# Mutating a nanobody against a Pontiella MJ1316 domain

The target was the MJ1316 RNA cyclic group end recognition domain-containing protein from Pontiella.

Target sequence: METIQQLLNRIRWDENFGRGDFTVGIYDRVKDAVEFQPLENLKQENGNHFSFTVCMEGEIVTIPFHRIRAVRKNGETIWQR

Starting nanobody, numbered sequentially: QVQLVESGGGLVQAGDSLRLSCAASGRTLSDYDMAWFRQAPGKEREFVAAIDSGGSLTYYADSVRGRFTISKDNAKNTVNLRMNSLKSEDTAIYYCAAISSSNGRFRISERDMDYWGQGTQVTVSS

The predicted pose of the binder on its target:
């Protein structure tokens, strides 16, 4: 099974596979629920393989990659843990 | 501003190996994701291989996976493409390209690349 890092890298560079609407399911510990964000809302700083940032309600939040529980392409789950 | 210059192209026979190099000037490559693209006569330019700014995360087009290896040499400020088991369909002009990793986006296309080299010709005869 592809790791989340390998999947995101594939989305980044594979022009055909990367075409479409991607959403990322992130576990919210406070709500004890997985919440989906559009991939374009996520940012990764150079060389940071442990966490990413996302803008939530006007705040930039840092979230570890291990909180990603699912990825959807055009509404269809293509990766989950 | 970054200038990219490819080298190492040439005429080889099928089954041979070749190593392309992309030298950067103006800025260090440590801040850039780097990629190789190629364009065969009469075809659209296509992605070949990529490497992240840190040098650890790579991706390859299906057509070259297992035969080509991309790497960075930060001391020389270069990105290299080792091409093994070359085939006639690998004949193309190979371009080095760079995009700033400070962009932070997870999805990019070739239209998003900030800098392009001039290209180096690889010709594989059977």
């Amino acid at each position: 099974m592809e790791t989340i890092q390998q999947l995101l890298n594939r989305i980044r560079w594979d022009e055909n596979f990367g075409r479409g609407d991607f959403t990322v399911g992130i576990y919210d510990r406070v709500k004890d629920a997985v919440e989906f964000q559009p991939l374009e809302n996520l940012k990764q700083e150079n060389g940071n393989h442990f966490s990413f940032t996302v803008c939530m309600e006007g705040e930039i939040v840092t979230i570890p990659f291990h909180r990603i529980r699912a990825v959807r392409k055009n509404g269809e789950t293509i990766w989950q843990r | 501003q970054v200038q990219l210059v490819e080298s190492g192209g040439g005429l080889v026979q099928a089954g041979d190996s070749l190593r392309l190099s992309c030298a950067a000037s103006g800025r260090t490559l440590s801040d850039y994701d780097m990629a190789w693209f190629r364009q065969a006569p009469g075809k659209e330019r296509e992605f070949v291989a990529a490497i992240d700014s840190g040098g650890s995360l790579t991706y390859y087009a299906d057509s070259v996976r297992g035969r080509f290896t991309i790497s960075k040499d930060n001391a020389k400020n270069t990105v290299n493409l080792r091409m093994n088991s070359l085939k006639s369909e690998d004949t193309a002009i190979y371009y080095c390209a760079a995009i700033s990793s400070s962009n932070g986006r997870f999805r990019i296309s070739e239209r998003d690349m900030d800098y392009w080299g001039q290209g180096t010709q690889v010709t594989v005869s059977s």

All structures and binding changes described here were predicted by computation, not measured.

## CDR1, CDR2 and their neighbours

Round 1 made D52->E in the binder's CDR2 and S101->G in CDR3. D52 had grazed target H49, and S101 target Q44 and N46. The mutant was expected to bind less avidly than the reference (the best design so far, here the start). It had no reliable pose, and such faint contacts did not explain the loss.

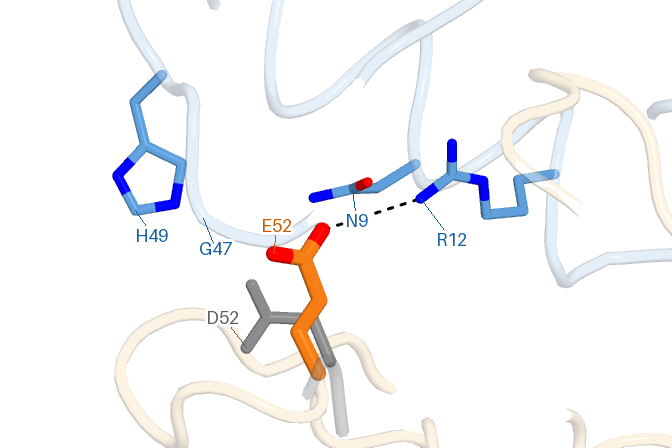
D52->E near target N9, R12 and H49, with the old side chain gray, the new one orange and target residues blue. Only one of the repeated predictions is pictured each time, with dashes for its possible hydrogen bonds; the description keeps to bonds found in a majority of the models.

Round 2 combined D33->I and L57->S. In CDR1, D33 had formed a salt bridge with target R12 and touched W13, while L57 lay against target N9. Versus the reference, the pair was predicted to bind worse. No dependable pose emerged; losing either the charge pair or leucine's packing could have been responsible.

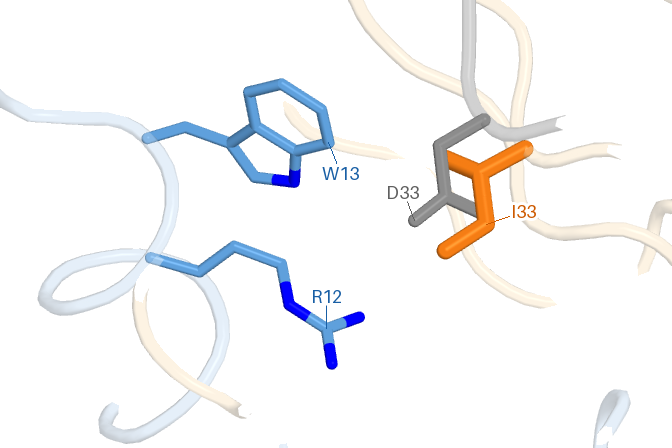
D33->I beside target R12 and W13.

Round 3 tried A35->Y and S53->H. A35 had rested against target W13, and S53 had hydrogen-bonded to target N46. Predicted binding was far weaker. The pose was uncertain, but both sites had traded small side chains for rings, so crowding was plausible.

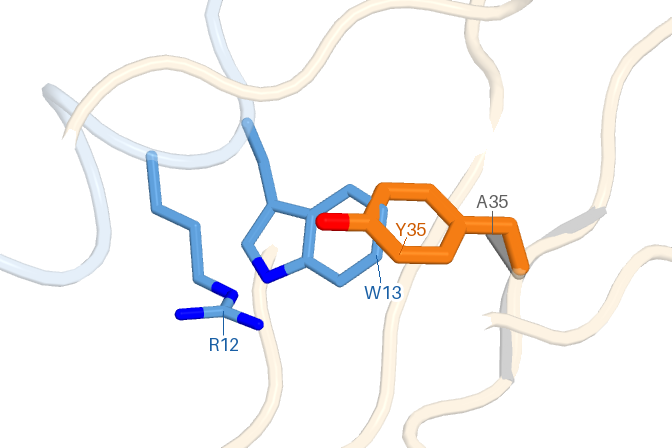
A35->Y, overlaid on the earlier pose, with target R12 and W13.

Round 4 paired D33->N, at the salt bridge to target R12, with T58->A, whose backbone had hydrogen-bonded to target N9. The change was computed to reduce affinity and left no trustworthy pose. Asparagine resembles aspartate without the charge, and alanine retains backbone bonding groups, so suspicion fell on position 33.

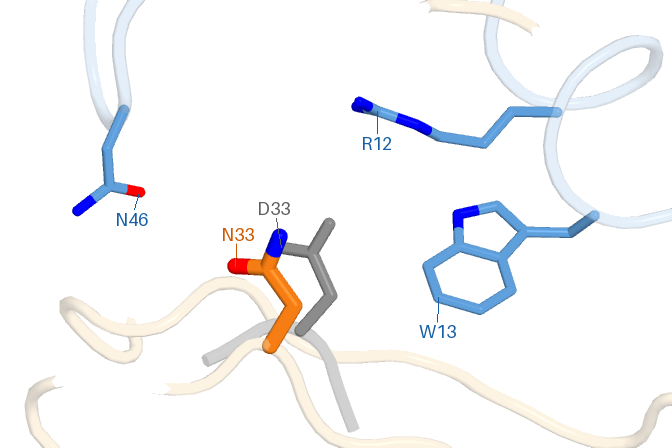
D33->N near target R12, W13 and N46.

## The hydrophobic patch and the W13 contact

Round 5 made D52->H, at the faint contact with target H49, and F106->G. The F106 ring in CDR3 had nestled among target L8, L39, L42, K43, Q44, F52 and F65. Modelled binding worsened greatly. Although the pose was unresolved, glycine would presumably have left this largely hydrophobic patch uncovered.

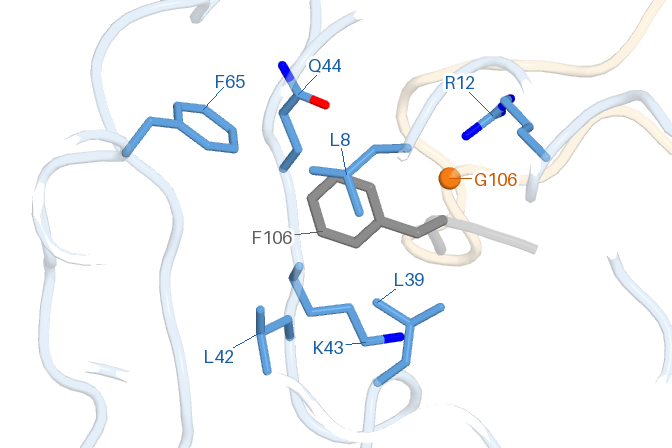
F106->G, overlaid on the earlier pose, with target L8, L39, L42 and F65.

Round 6 combined F106->S, on that same patch, with I99->M, where isoleucine had brushed target W13. Afterwards, predicted affinity was lower. There was no reliable pose, but small, polar serine seemed a poor partner for the target's leucines.

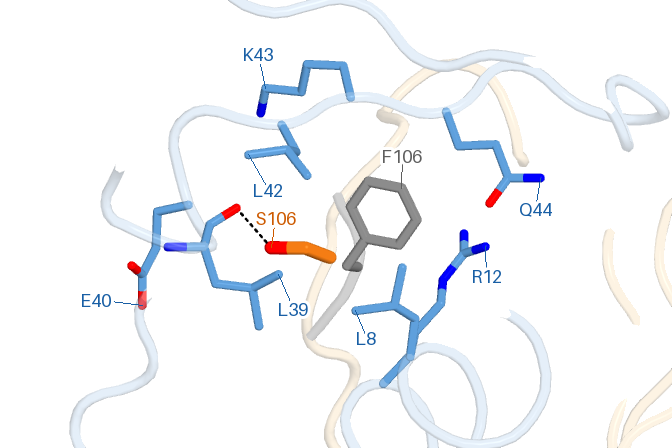
F106->S facing target L8, L39 and L42.

Round 7 tried D52->P and S101->G, revisiting the light contacts with target H49, Q44 and N46. This binder was expected to bind less avidly than the reference, and its placement was uncertain. Proline restricts a backbone and glycine loosens it, so loop shape may have suffered.

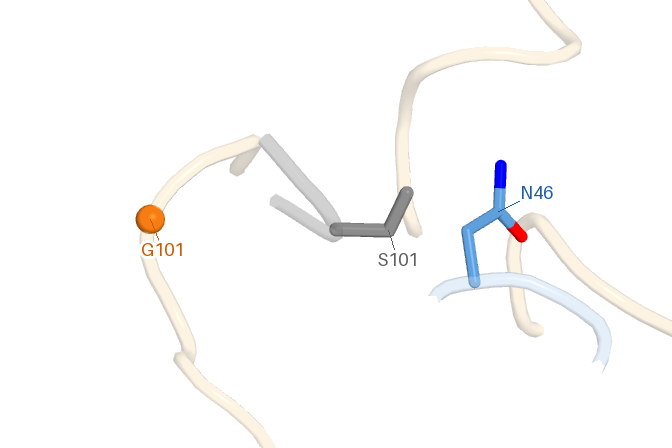
S101->G, overlaid on the earlier pose, near target N46.

Round 8 made D31->T and A35->M. D31 had only skimmed target N46, whereas A35 sat against target W13. Versus the reference, predicted binding was far worse, with no dependable pose. Both enlargements of A35 had now accompanied large losses, suggesting little room beside the tryptophan, though neither was tested alone.

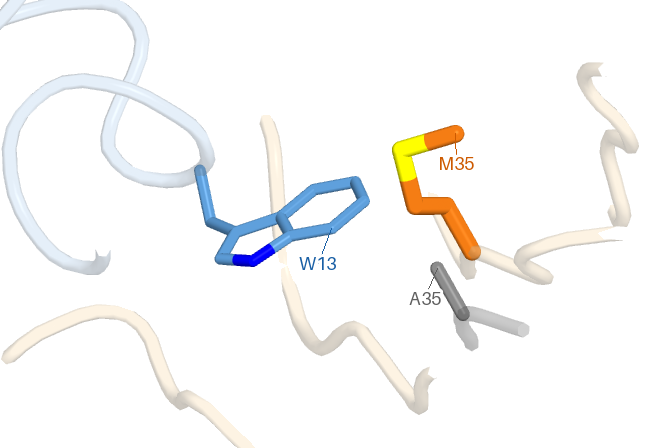
A35->M beside target W13.

## CDR3 along the target's loops

Round 9 combined S101->A, at the edge of target Q44 and N46, with F106->L on the hydrophobic patch. Predicted binding was stronger, and this became the reference.

A101 now packed against target N46, while L106 covered just L39 and L42. Binder R107 reached target I11 and I108 gained a backbone hydrogen bond with R12, although G104 lost its bond with Q44. These gains may have offset leucine's smaller footprint; neither mutation could be credited alone.

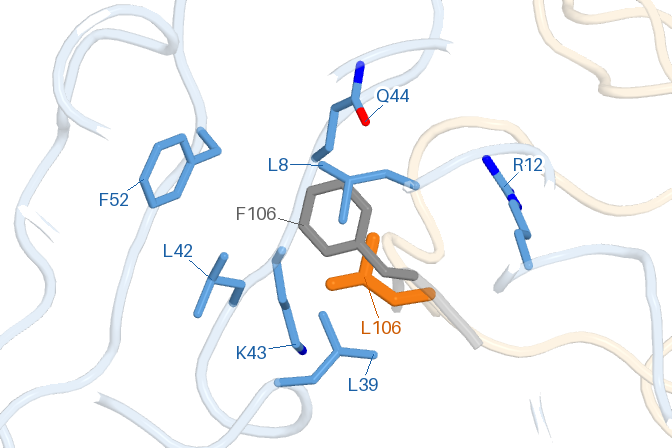
F106->L among target L8, L39, L42 and F52.

Round 10 made N103->E and G104->R. N103 had lightly touched target K43, and G104 target L42, K43 and Q44. The change was computed to enhance affinity, and both mutations were carried forward.

E103 found no steady partner, but R104 lay along target R12, Q44 and N46. That added packing may have outweighed both the repulsion from R12 and the loss of binder D33's salt bridge. Meanwhile L106 shifted from target L42 to E40, and R107 left I11.

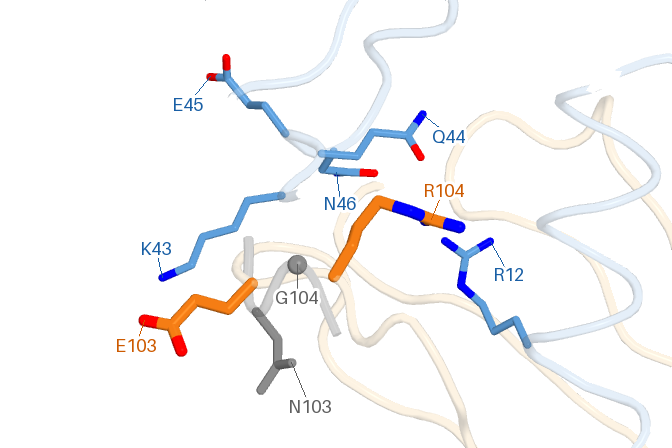
G104->R and N103->E near target R12, K43, Q44 and N46.

Round 11 tried R107->L and I108->Y. R107 had hydrogen-bonded to the backbone of target G18 and G20 and formed a salt bridge with E40. I108 had packed against target R12 and W13, with a backbone bond to R12. Modelled binding worsened sharply, leaving no reliable pose. Leucine's side chain cannot donate hydrogen bonds, and tyrosine may have crowded W13.

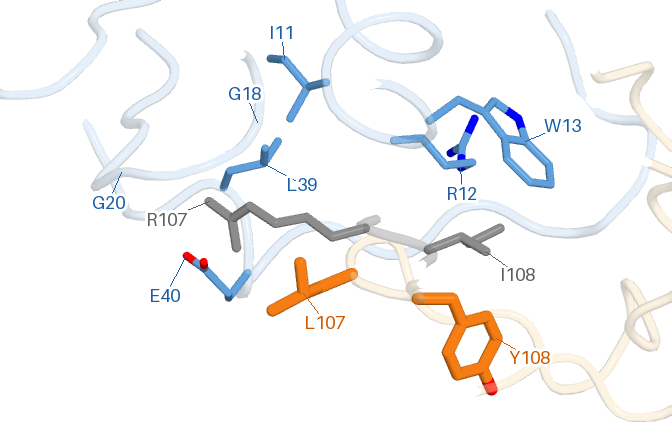
R107->L and I108->Y, overlaid on the earlier pose, with target R12, W13, G18, G20 and E40.

Round 12 made L106->F and R107->Q. L106 had touched target L39 and E40, while R107 engaged G18, G20 and E40. Afterwards, predicted affinity was far higher, giving a new reference.

F106 spread across target L8, L39, L42, K43, Q44 and F65. Q107 gave up the salt bridge but kept the glycine backbone bonds and packed against target F22 and L39. Binder D33 regained R12, S30 and F47 made backbone bonds to target N46 and E15 respectively, and I108 lost its backbone bond. Fuller coverage with preserved hydrogen bonding probably helped, though the mutations' shares were inseparable.

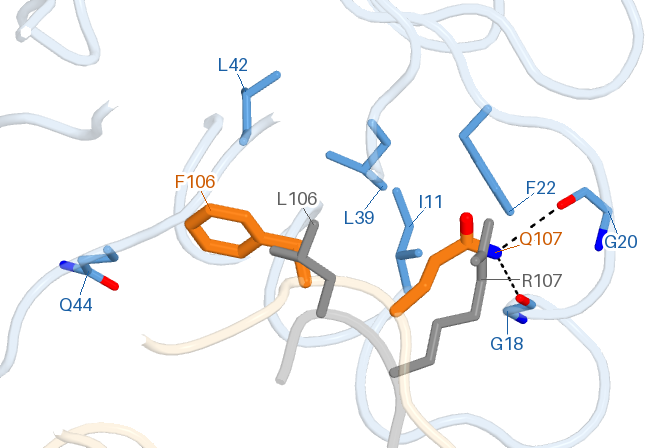
L106->F and R107->Q with target G18, G20, F22, L39 and L42.

## The target's helix and its Q44–N46 loop

Round 13 paired S30->G, at the backbone bond to target N46, with Y59->R. In CDR2, Y59 had lain across target R10, W13 and D14, hydrogen-bonding to D14. The mutant was expected to bind far less avidly than the reference. Its pose was uncertain, but arginine would have replaced a well-fitted ring with positive charge near target R10.

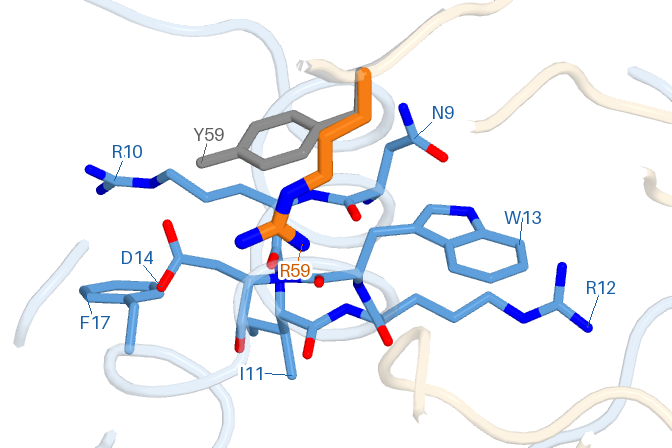
Y59->R, overlaid on the earlier pose, with target R10, W13 and D14.

Round 14 tried S53->N and S102->H. S53 had hydrogen-bonded to target N46, and S102 had grazed Q44, E45 and N46. The pair was predicted to bind about as well as the reference, which was retained.

N53 kept the hydrogen bond and H102 added a backbone bond with target N46, but binder S30 and A101 each lost a contact there, and E103 neared the like-charged target E45. Gains and losses apparently cancelled.

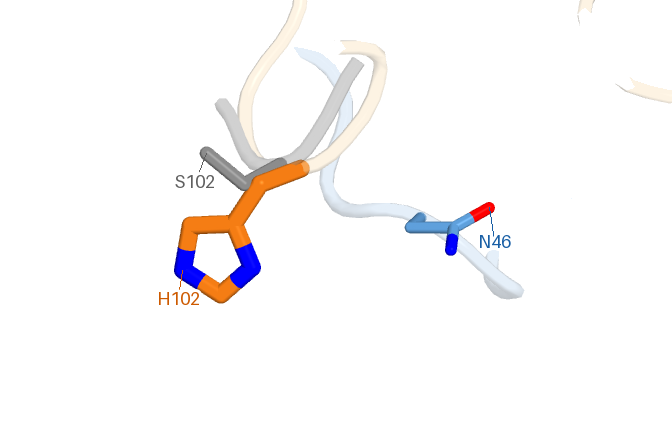
S102->H beside target N46.

Round 15 made R104->K and F106->Y. R104 had packed against target R12 and Q44, bonding to Q44 through both backbone and side chain; F106 covered the hydrophobic patch. Predicted binding was weaker.

K104 kept only the backbone bond, and Y106 lost target F65. Lysine lacks arginine's flat guanidinium group, and tyrosine brings a hydroxyl to a greasy surface, so either could have fitted less well.

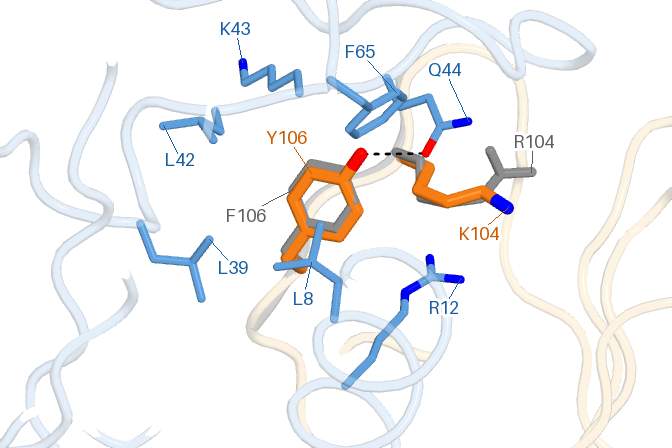
F106->Y and R104->K with target R12, L39, Q44 and F65.

Round 16 combined Y59->T and R104->Y, altering the contacts with target R10, W13 and D14 and with R12 and Q44, respectively. The change was computed to reduce affinity greatly.

T59 touched target R10 and bonded to N9, but lost W13 and D14. Y104 kept the packing and backbone bond without the side-chain bond to Q44. Binder S30 and F47 lost their backbone bonds, and D62 approached the like-charged target D14. Threonine was probably too short to replace the ring.

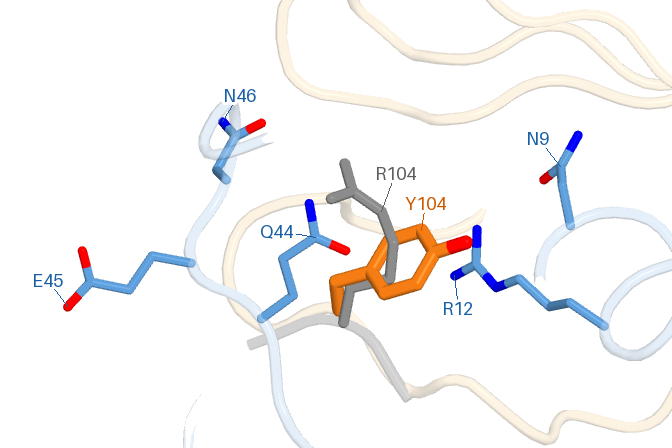
R104->Y near target R12, Q44 and N46.

Round 17 tried D33->I and F106->L, at the salt bridge to target R12 and the hydrophobic patch. Modelled binding worsened markedly, with no trustworthy pose. Leucine had been accepted in round 9, but alongside D33 and a different CDR3. Here, losing charge and coverage together may have been too much.

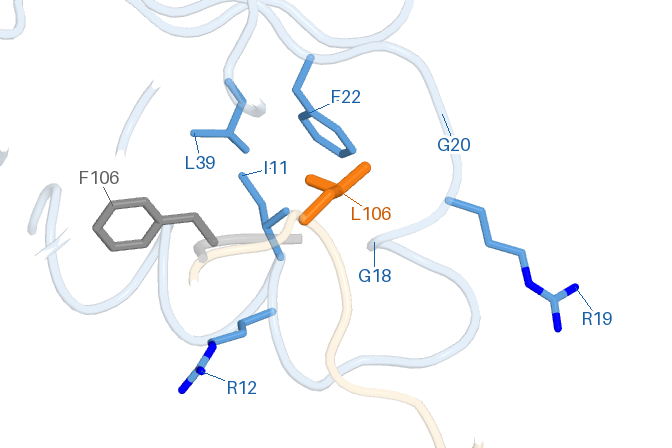
F106->L, overlaid on the earlier pose, near target I11, F22 and L39.

Round 18 made Y59->N and A101->S. Y59 had spanned target R10, W13 and D14, while A101 packed against N46 and shared a backbone bond with it. Afterwards, predicted affinity was far lower.

S101 preserved both contacts, whereas N59 merely brushed the target's helix, and binder S30 and F47 again lost their backbone bonds. The missing tyrosine was the likelier cause.

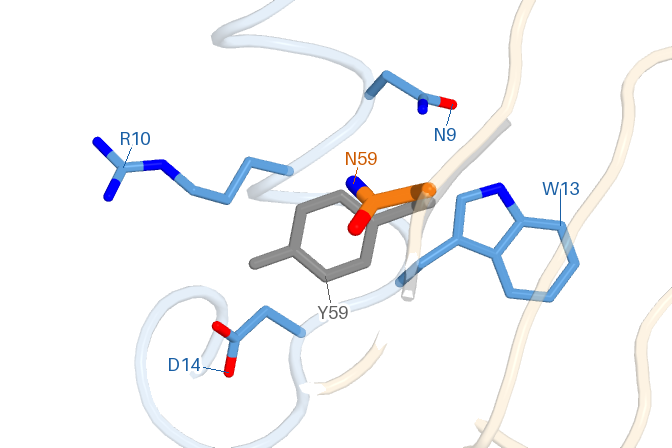
Y59->N near target N9, R10, W13 and D14.

Round 19 paired Y59->I with M113->V in CDR3. Both original residues had pressed against target W13, with Y59 also holding R10 and D14. This binder was expected to bind far less avidly than the reference.

I59 touched target W13 and E15 but lost D14, and V113 made no steady contact. Binder A35 and F47 left W13 as D52 and L57 moved against it, suggesting that the tryptophan's enclosure had rearranged.

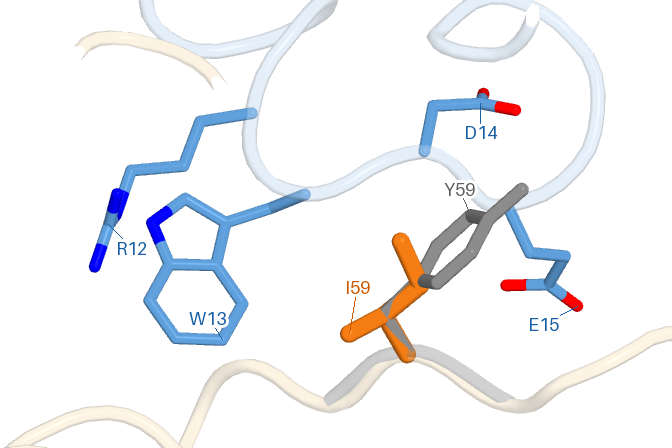
Y59->I, with the old binder overlaid on the new pose, near target W13, D14 and E15.

## What this target wants from a binder

The best design came from round 12 and carried S101->A, N103->E, G104->R and R107->Q, with F106 restored. Its interface was modelled confidently, and it was predicted to bind far better than the start.

Final nanobody: QVQLVESGGGLVQAGDSLRLSCAASGRTLSDYDMAWFRQAPGKEREFVAAIDSGGSLTYYADSVRGRFTISKDNAKNTVNLRMNSLKSEDTAIYYCAAISASERRFQISERDMDYWGQGTQVTVSS

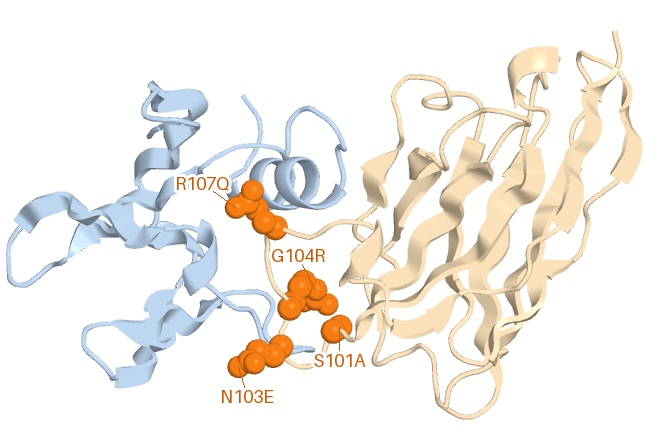
The final complex, with the target pale blue, the binder pale orange and side chains that differ from the start as orange spheres.

Because mutations came in pairs, preferences at single positions remain inferences. The predictions favor a snug enclosure of target W13 by binder A35, F47, A50, Y59, I108 and M113. Position 35 should stay small, and 59 should remain tyrosine, which also bonds to target D14; every replacement there accompanied a large predicted loss.

They also favor phenylalanine at binder 106 over target L8, L39, L42 and F65, with leucine acceptable only in some settings. A hydrogen-bond donor such as glutamine at 107 suits the backbone of target G18 and G20, and aspartate at 33 complements target R12. Along the target's Q44–N46 loop, the models favor alanine at 101, arginine at 104 and a small polar residue at 53.

The changes to avoid, by these predictions, are adding bulk beside target W13, removing the charge at binder 33, stripping the hydrogen-bond donor from 107, and putting tiny or polar side chains at 106.